The target is a DUF924 family protein, and the sequence shown may be a single domain of it: MIAKTERNKQADVVLAFWELAGEARWFTRNDAFDANVRQHFSEQHFAAARGEYADWMTRAEDALALLLLLDQIPRNAFRGSAHAYATDGLALFYAKQAIARGFDQQVSAQLRLFFYLPFEHAEELQEQARSVTLITALGDAETTRYALEHQQIIQRFGRFPHRNAVLGRENTVEEQQFLDEGGFAG
The binder is a 70-residue minibinder, and the first template is: RRRRRRRTDDDDDEIEKVLDRARPYIQRYLRGGGDDDDDGRFLRRIIQPVLDIIDIIINDDDDDDERRRR

In silico complex, binder last:
């Protein structure tokens, strides 16, 4: 029975935390926030990574919490480690199912973005094109700008150069120049 | 550090928004059925992150690391 009447308390904790943290913390590096995420959600992240929450794909809010555990939370909890990206493939897999089931349309536009970020994080042109289409439909110029910037990076390099160091990938000369120039943005 | 003190009104507004967002989640689980100890432990799992976020707001400097977005 996948449609119980009981609340999914574990998913609710994840979603409540993320929604309460708010935009001010979602996309800004903050070591105290990262430590907070690591302290409270590492265990659930690894449970999600082991496939223990596959039944969360039956409701929109539960699916969103699962995507947060696989795509967003590791970027905070494991910043500077290869593990920050280790579950991106699984997050993308669930994101495709969630969208096919219409779950993204059942949450606020602000939270809807998190169904689409797994596509923005993919090192494949097809997924980047899907990312731009989905995110542009949200109607926010700044959010669209980030999607286009990610797409341009994959168009140029086929991968995200900023991940190379932690993933054990050597920079090409062009990637190194790109990173050096981005480090000078301000 | 210095900037936290100068942001008191903005901090109060942000804290109020966090508390407003937290209230429905707290209310959803405040009246947990059956064993109050079990519901209390679960409710602390919701409340503690709220308190930690408020502590971050009060104690953090604003930063402009926009390159870390996404």
């Amino acid at each position: 029975m996948i449609a119980k009447t009981e609340r999914n308390k574990q998913a609710d904790v994840v979603l409540a935390f993320w929604e309460l943290a708010g935009e001010a913390r979602w996309f800004t590096r903050n070591d105290a926030f990262d430590a907070n995420v690591r302290q409270h959600f590492s265990e659930q992240h690894f449970a999600a990574a082991r496939g223990e929450y596959a039944d969360w794909m039956t409701r929109a809010e539960d699916a969103l919490a699962l995507l947060l555990l696989l795509d967003q939370i590791p970027r905070n909890a494991f910043r500077g480690s290869a593990h920050a990206y280790a579950t991106d493939g699984l997050a993308l897999f669930y994101a495709k199912q969630a969208i096919a089931r219409g779950f993204d349309q059942q949450v606020s536009a602000q939270l809807r973005l998190f169904f689409y970020l797994p596509f923005e994080h993919a090192e494949e042109l097809q997924e980047q094109a899907r990312s731009v289409t989905l995110i542009t439909a949200l109607g926010d110029a700044e959010t669209t700008r980030y999607a286009l910037e990610h797409q341009q990076i994959i168009q140029r390099f086929g991968r995200f150069p900023h991940r190379n160091a932690v993933l054990g990938r050597e920079n090409t000369v062009e990637e190194q120049q790109f990173l050096d120039e981005g480090g000078f943005a301000g | 550090r210095r900037r936290r003190r100068r942001r008191t009104d903005d901090d109060d507004d942000e804290i109020e928004k966090v508390l407003d967002r937290a209230r429905p989640y707290i209310q959803r689980y405040l009246r947990g059925g059956g064993d109050d100890d079990d519901d209390g432990r679960f409710l602390r799992r919701i409340i503690q992150p709220v308190l930690d976020i408020i502590d971050i707001i009060i104690n953090d400097d604003d930063d402009d690391d926009e390159r870390r977005r996404r």

Every structure and every effect on binding described here is computed by a structure prediction model, not measured in a laboratory.

## Mutant 1: positions 56 and 66

With isoleucine 56 to valine and glutamate 66 to arginine in place, the binder is predicted to match the template. Position 56 lies in the second helix and 66 in the C-terminal tail. Neither the template nor the mutant has a confidently placed interface, so no contacts can explain the result. The first swap trims an apolar side chain; the second reverses a charge. The template stays as it is.

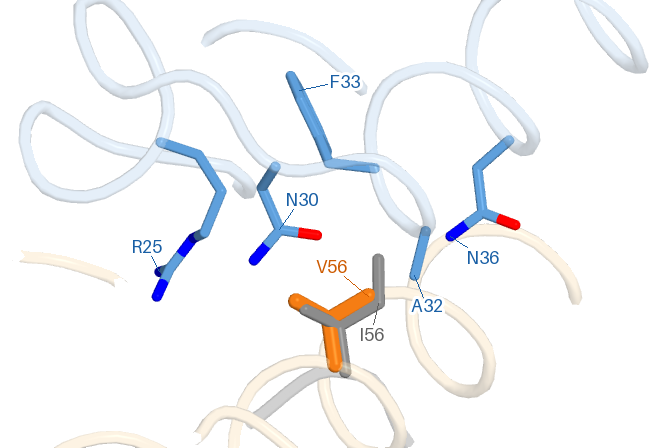
Isoleucine 56 to valine, with the old side chain in gray, the new one in orange and target residues, including Ala32, Phe33 and Asn36, in blue. Only one of the repeated predictions is pictured each time, with dashes for its possible hydrogen bonds; some don't hold up in repeat predictions, and the text doesn't count them.

## Mutant 2: positions 14 and 66

The grip of the glutamate 14 to glutamine, glutamate 66 to lysine variant on the target is predicted neither to tighten nor to loosen. Position 14 is in the first helix. Glutamine keeps glutamate's approximate size but loses its negative charge, while lysine reverses the charge at 66. The placement is again too uncertain for contacts to be read, and the template is kept.

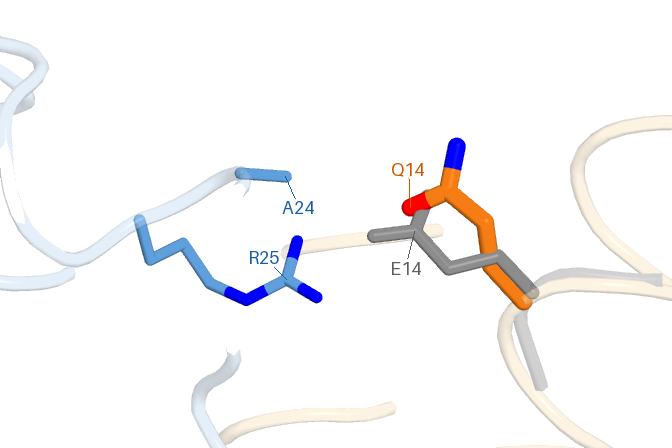
Glutamate 14 to glutamine, near the target's Ala24 and Arg25.

## Mutant 3: positions 42 and 60

The short version for phenylalanine 42 to threonine with aspartate 60 to glutamate: likely better binding. The model now places the binder confidently. Threonine 42, in the second helix, rests against the target's Lys9, and glutamate 60, at the start of the tail, lightly meets Asn30. A smaller, more polar side chain may suit the spot beside a lysine, but the two swaps are not separated. Both carry forward into the new template.

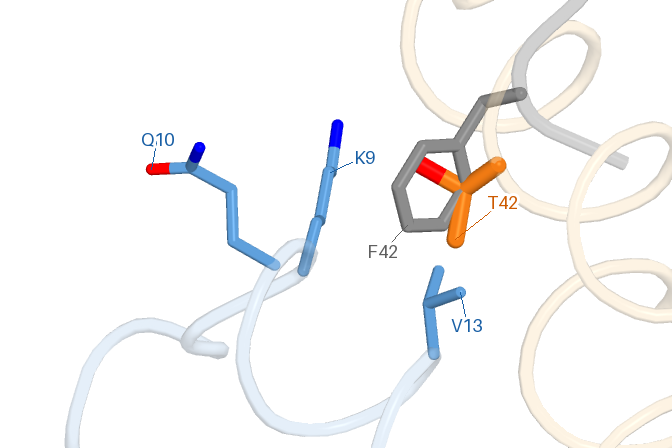
Phenylalanine 42 to threonine, near the target's Lys9, Gln10 and Val13.

## Mutant 4: positions 39 and 52

With aspartate 39 to tyrosine and aspartate 52 to glycine in place, the binder is predicted to underperform the template. In the template, both aspartates sit in the second helix: Asp39 forms a salt bridge with the target's Lys9, and Asp52 packs against Asn36 and hydrogen-bonds to His40. The mutant has no confident placement. The likely reason is that neither new side chain can replace the lost carboxylate, though the pair cannot say which loss matters more. The template is unchanged.

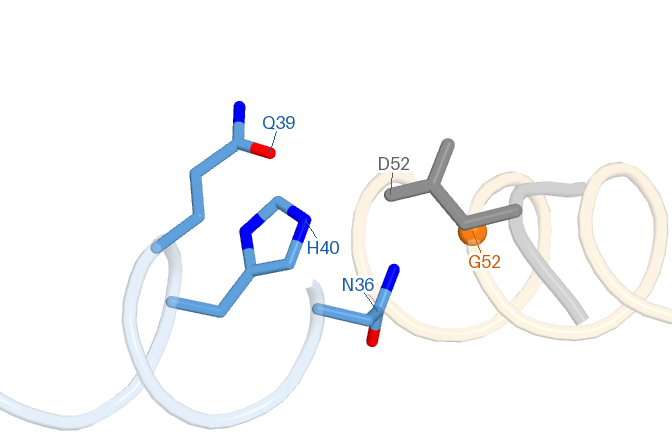
Aspartate 52 to glycine, near the target's Asn36, Gln39 and His40.

## Mutant 5: positions 60 and 68

The grip of the glutamate 60 to phenylalanine, arginine 68 to leucine variant is predicted to hold steady, neither tightening nor loosening. Phenylalanine 60 packs more fully on the target's Asn30 than glutamate does. Leucine 68, in the tail, keeps the backbone-to-backbone hydrogen bond with Phe27 and adds packing on Arg29. Isoleucine 53 also gains contact with Phe17. These extra contacts bring no predicted benefit, and the template stays.

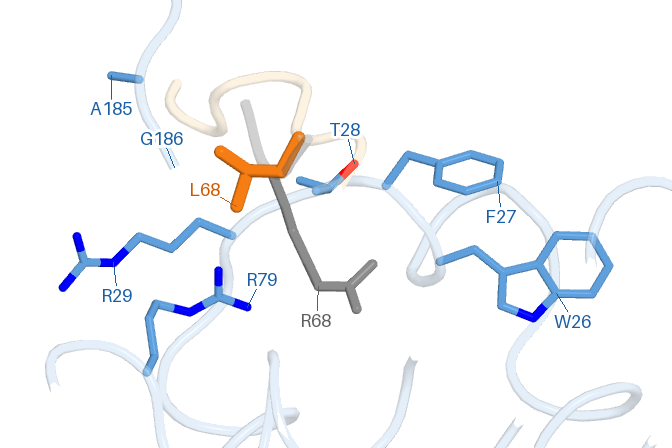
Arginine 68 to leucine, near the target's Phe27, Thr28 and Arg29.

## Mutant 6: positions 28 and 29

The short version for arginine 28 to glutamine with tyrosine 29 to serine: likely worse binding. These neighbors end the first helix. In the template, Arg28 packs on the target's Arg7 and forms a salt bridge with Asp12; Tyr29 packs on Lys9 and Asp12 and hydrogen-bonds to Asp12. The mutant loses its confident placement. Together the swaps remove a positive charge and an aromatic ring beside Asp12, a plausible cause. The template is kept.

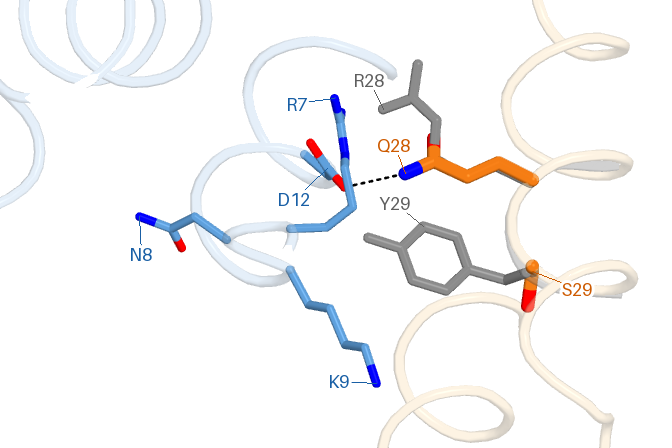
Arginine 28 to glutamine and tyrosine 29 to serine, near the target's Arg7, Lys9 and Asp12.

## Mutant 7: positions 56 and 70

With isoleucine 56 to valine and arginine 70 to isoleucine in place, the binder is predicted to equal the template. The shorter valine still packs on the target's Ala32 but gives up Phe33. At the end of the tail, position 70 trades a backbone hydrogen bond to His121 for packing on His150. Elsewhere, Ile53 shifts from Arg25 to Phe17, and Glu60 forms a salt bridge with Arg25. These gains may offset the losses. The template does not change.

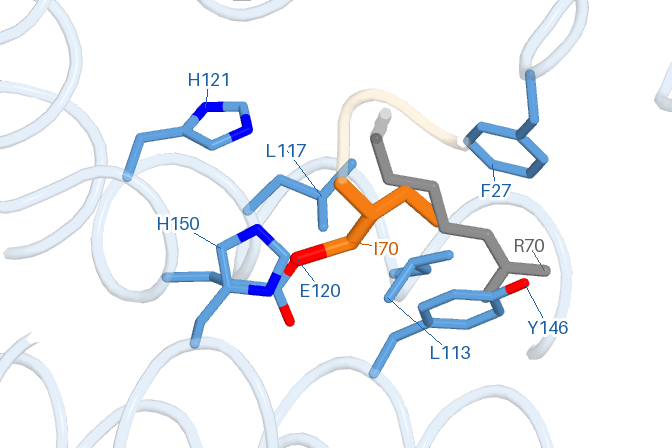
Arginine 70 to isoleucine, near the target's His121, Tyr146 and His150.

## Mutant 8: positions 28 and 29

The grip of the arginine 28 to methionine, tyrosine 29 to arginine variant on the target is predicted to loosen greatly. The same template contacts are at stake as in mutant 6: Arg28 with the target's Arg7 and Asp12, and Tyr29 with Lys9 and Asp12. No confident placement survives. Arginine 29 would bring positive charge toward Lys9, which may add repulsion to the lost contacts, but the effect belongs to the pair. The template remains.

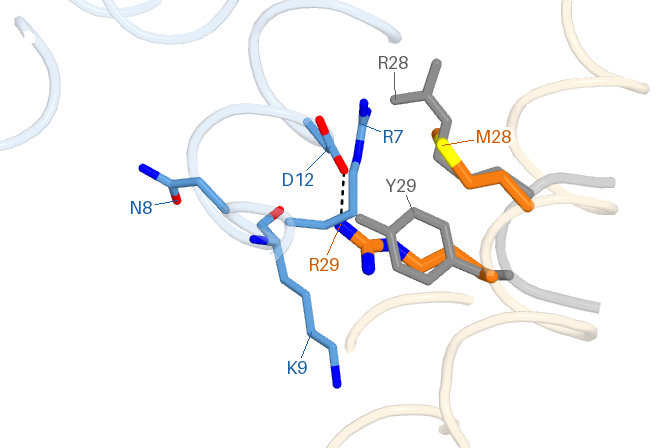
Arginine 28 to methionine and tyrosine 29 to arginine, near the target's Arg7, Lys9 and Asp12.

## Mutant 9: positions 14 and 29

The short version for glutamate 14 to threonine with tyrosine 29 to phenylalanine: likely worse binding. In the template, Glu14 forms a salt bridge with the target's Arg25. Phenylalanine keeps tyrosine's ring but lacks the hydroxyl, and so cannot make its side-chain hydrogen bond to Asp12. Losing these two polar links is a reasonable explanation, although the model no longer places the binder confidently and the swaps are not isolated. The template stays.

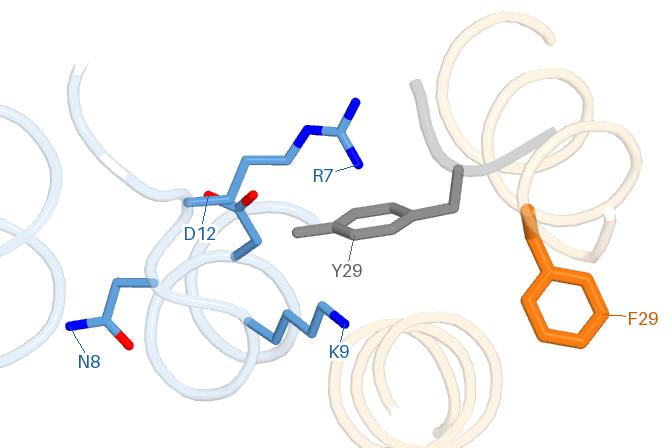
Tyrosine 29 to phenylalanine, laid onto the earlier design's pose, near the target's Lys9 and Asp12.

## Mutant 10: positions 68 and 69

With arginine 68 to tyrosine and arginine 69 to glutamine in place, the binder is predicted to perform on a par with the template. Tyrosine 68 touches several target residues only lightly, among them Phe27 and Arg29. At 69, arginine's salt bridge with Glu120 and its packing on Tyr146, His150 and Phe184 give way to glutamine packing on Arg75. The tail seems able to exchange one set of contacts for another. The template is unchanged.

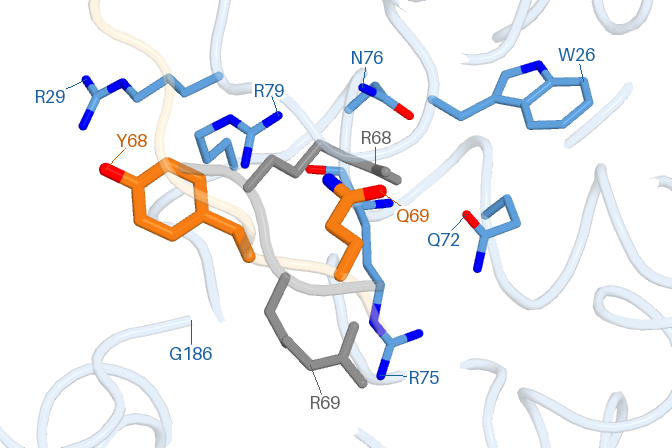
Arginine 68 to tyrosine and arginine 69 to glutamine, near the target's Arg29, Arg75 and Arg79.

## Mutant 11: positions 28 and 70

The grip of the arginine 28 to leucine, arginine 70 to serine variant is predicted to stay as it was. Leucine 28 cannot keep the salt bridge with the target's Asp12, but it packs on Lys4 and Arg7. Serine 70 hydrogen-bonds to His150 and packs on His162 and Phe184. Asp39 also gains a salt bridge with Lys4. These new contacts may compensate for the lost charge pairing. The template is retained.

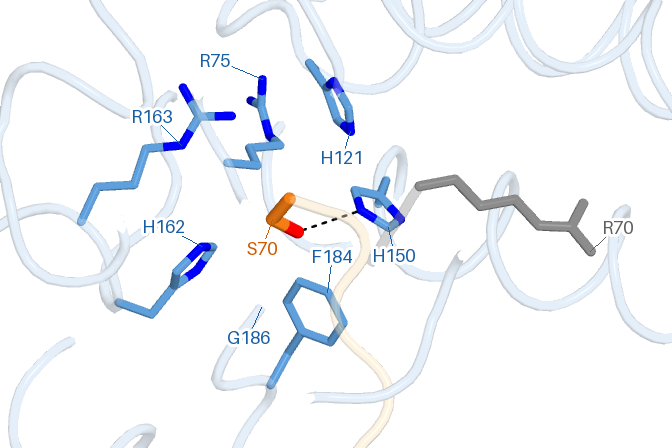
Arginine 70 to serine, with the old binder laid onto the new pose, near the target's His150, His162 and Phe184.

## Mutant 12: positions 21 and 67

The short version for arginine 21 to lysine with arginine 67 to lysine: likely no change. Both swaps keep the positive charge. In the first helix, Arg21 hydrogen-bonds to the backbone of the target's Glu19 and Leu20, whereas lysine only packs on Leu20. Position 67 has light contacts before and after. Glu60 gains a salt bridge with Arg25, which may help offset the loss at 21. The template holds.

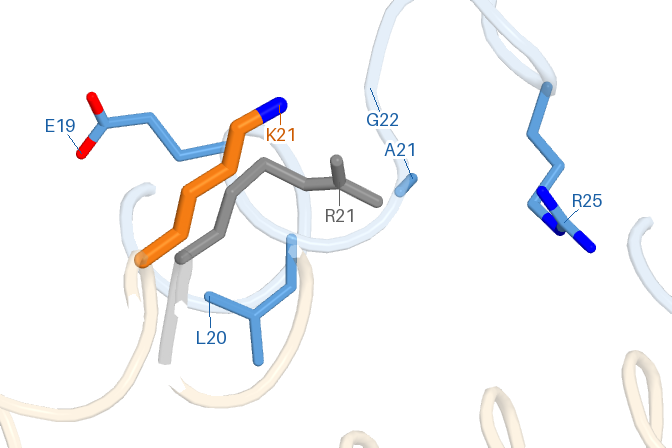
Arginine 21 to lysine, near the target's Glu19, Leu20 and Arg25.

## Mutant 13: positions 42 and 68

With threonine 42 to serine and arginine 68 to glutamate in place, the binder is predicted to fall short of the template. Threonine 42 packs on the target's Lys9; serine lacks its methyl group and so offers less to pack. Arginine 68 meets Phe27 through its backbone, and glutamate reverses its side-chain charge. With no confident placement for the mutant, the contacts do not show which swap does the harm. The template stays.

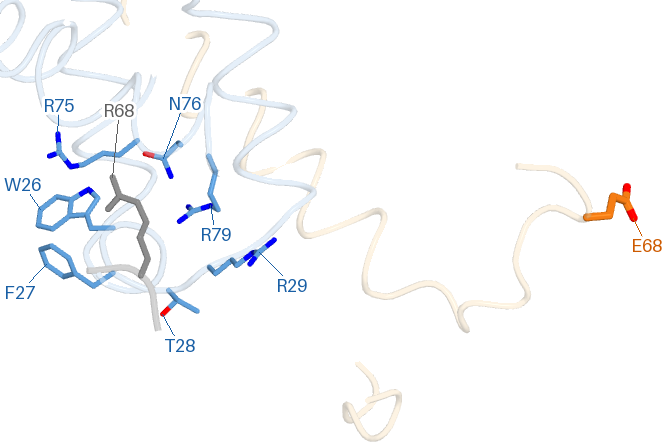
Arginine 68 to glutamate, laid onto the earlier design's pose, near the target's Phe27, Thr28 and Arg29.

## Mutant 14: positions 66 and 68

The grip of the glutamate 66 to glutamine, arginine 68 to histidine variant is predicted neither to tighten nor to loosen. Glutamine 66 keeps the same faint contact with the target's Thr28 and Arg29. Histidine 68 has no lasting contact, so the backbone link to Phe27 is gone, while Arg28 gains a backbone hydrogen bond to Arg7. The tail link therefore appears dispensable here. The template is kept.

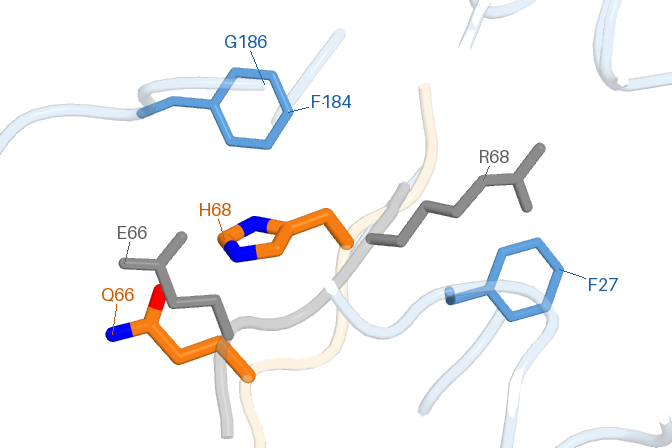
Arginine 68 to histidine and glutamate 66 to glutamine, with the old binder laid onto the new pose, near the target's Phe27, Phe184 and Gly186.

## Mutant 15: positions 58 and 69

The short version for isoleucine 58 to leucine with arginine 69 to leucine: likely better binding. The contacts do not explain why. Position 58, late in the second helix, has no steady contact before or after. Leucine 69 gives up arginine's salt bridge with the target's Glu120 for light touches on Phe27 and Arg79. Ile53 gains packing on Phe17, but that also appears in mutants that merely match their template. Both swaps enter the new template.

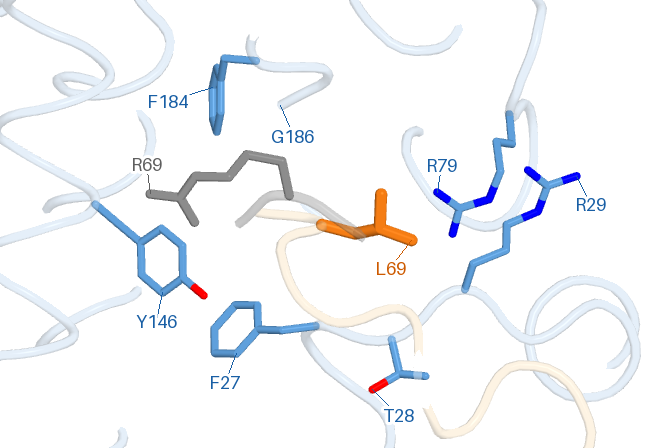
Arginine 69 to leucine, near the target's Phe27, Arg79 and Phe184.

## Mutant 16: positions 57 and 68

With isoleucine 57 to tyrosine and arginine 68 to lysine in place, the binder is predicted to do worse than the template. Tyrosine 57 still packs on the target's Arg25, but Glu14 loses its salt bridge with that arginine, and Tyr25 loses its packing on Leu15. The bulkier ring may disturb its surroundings. Arginine 68 merely sits near the like-charged Arg145, and lysine has no steady contact. The template remains.

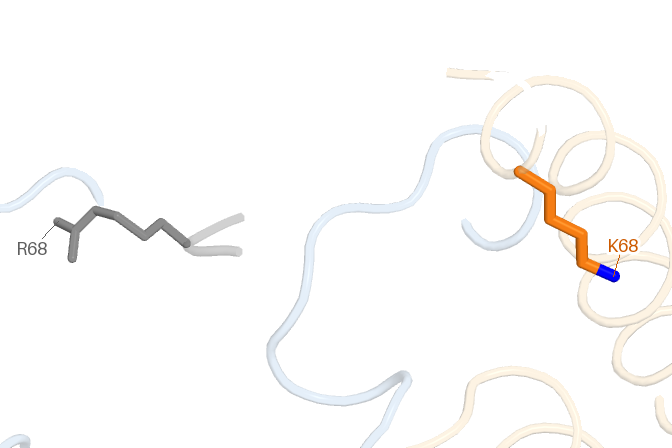
Arginine 68 to lysine, with the old binder laid onto the new pose and no target residue close enough to be drawn.

## Mutant 17: positions 28 and 68

The grip of the arginine 28 to glycine, arginine 68 to glutamine variant is predicted to loosen. Glycine has no side chain to maintain the salt bridge with the target's Asp12, and only a light touch on Arg7 remains. Glutamine 68 brushes Phe27 and Thr28, while Arg70 loses its backbone hydrogen bond to His121. The stripped position 28 is the likelier cause, though not an isolated one. The template does not change.

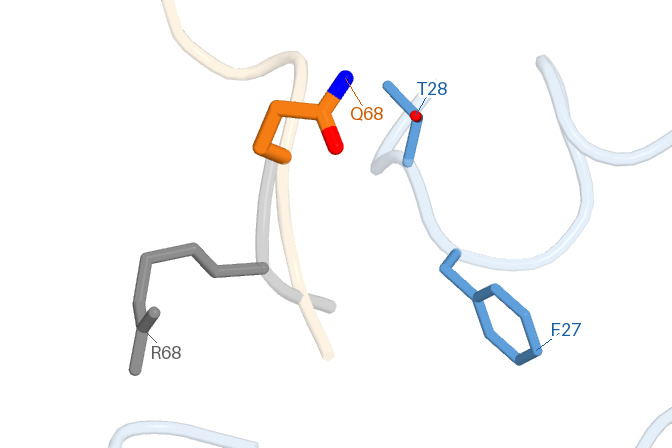
Arginine 68 to glutamine, with the old binder laid onto the new pose, near the target's Phe27 and Thr28.

## Mutant 18: positions 49 and 69

The short version for proline 49 to leucine with leucine 69 to arginine: likely much better binding. In the second helix, proline packs on the target's Phe17 and His40; leucine keeps both and adds Phe41. Its longer apolar side chain plausibly suits this aromatic surface. Arginine 69, restored, has no steady contact. Arg45 gains a hydrogen bond to the backbone of His40, and Ile56 packs on Asn36, while several smaller contacts elsewhere disappear. Both swaps carry forward.

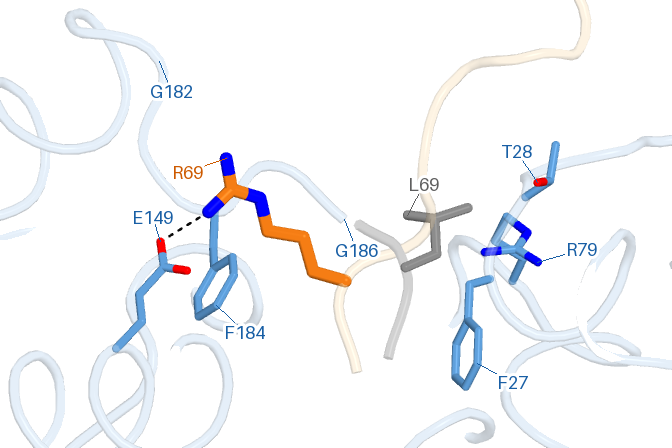
Leucine 69 to arginine, near the target's Phe27, Arg79 and Phe184.

This last mutant is the best design overall, predicted to bind far better than the starting one: RRRRRRRTDDDDDEIEKVLDRARPYIQRYLRGGGDDDDDGRTLRRIIQLVLDIIDIILNEDDDDDERRRR

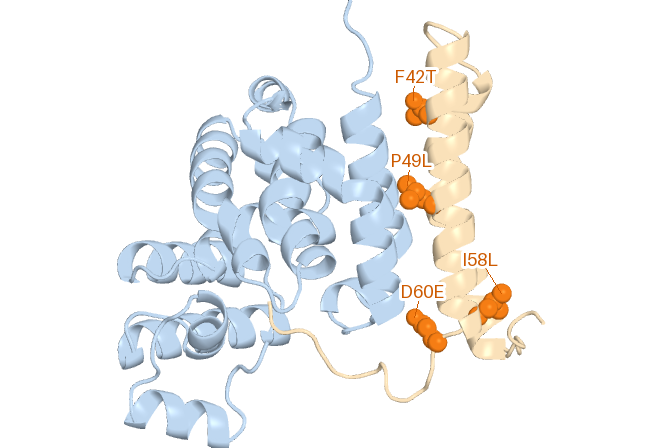
The whole final complex, with the target in pale blue, the binder in pale orange and the side chains that differ from the start as orange spheres.

## What this target wants from a binder

The predictions favor two helices that combine charge pairing with apolar packing. On the first helix, position 28 meets the target's Asp12 through arginine, yet leucine is tolerated; glycine appears in a weaker mutant. Tyrosine 29 offers both a ring and a hydroxyl, and every mutant that replaces it is predicted to be worse, always with a second swap present. Glutamate 14 pairs with Arg25, though its own importance is unproven.

On the second helix, acidic side chains suit position 39, facing Arg7 and Lys9, and position 52, beside Asn36 and His40. Their loss has been tried only jointly. Threonine is favored at 42, next to Lys9. Leucine at 49, with isoleucines at 53 and 56, covers the apolar surface around Phe17, Phe33 and Phe41; valine at 56 is also tolerated. Tyrosine at 57 is best avoided, with the caution that it was tested alongside a tail swap.

The tail is more forgiving. Positions 66, 67 and 70 accept varied side chains, and 68 accepts leucine, tyrosine or histidine. Position 69 gives no clear rule, since both leucine and arginine appear in improved designs. The predictions advise against stripping side chains that face Asp12, or removing the second helix's acids, and they show that extra contacts alone do not guarantee a better binder.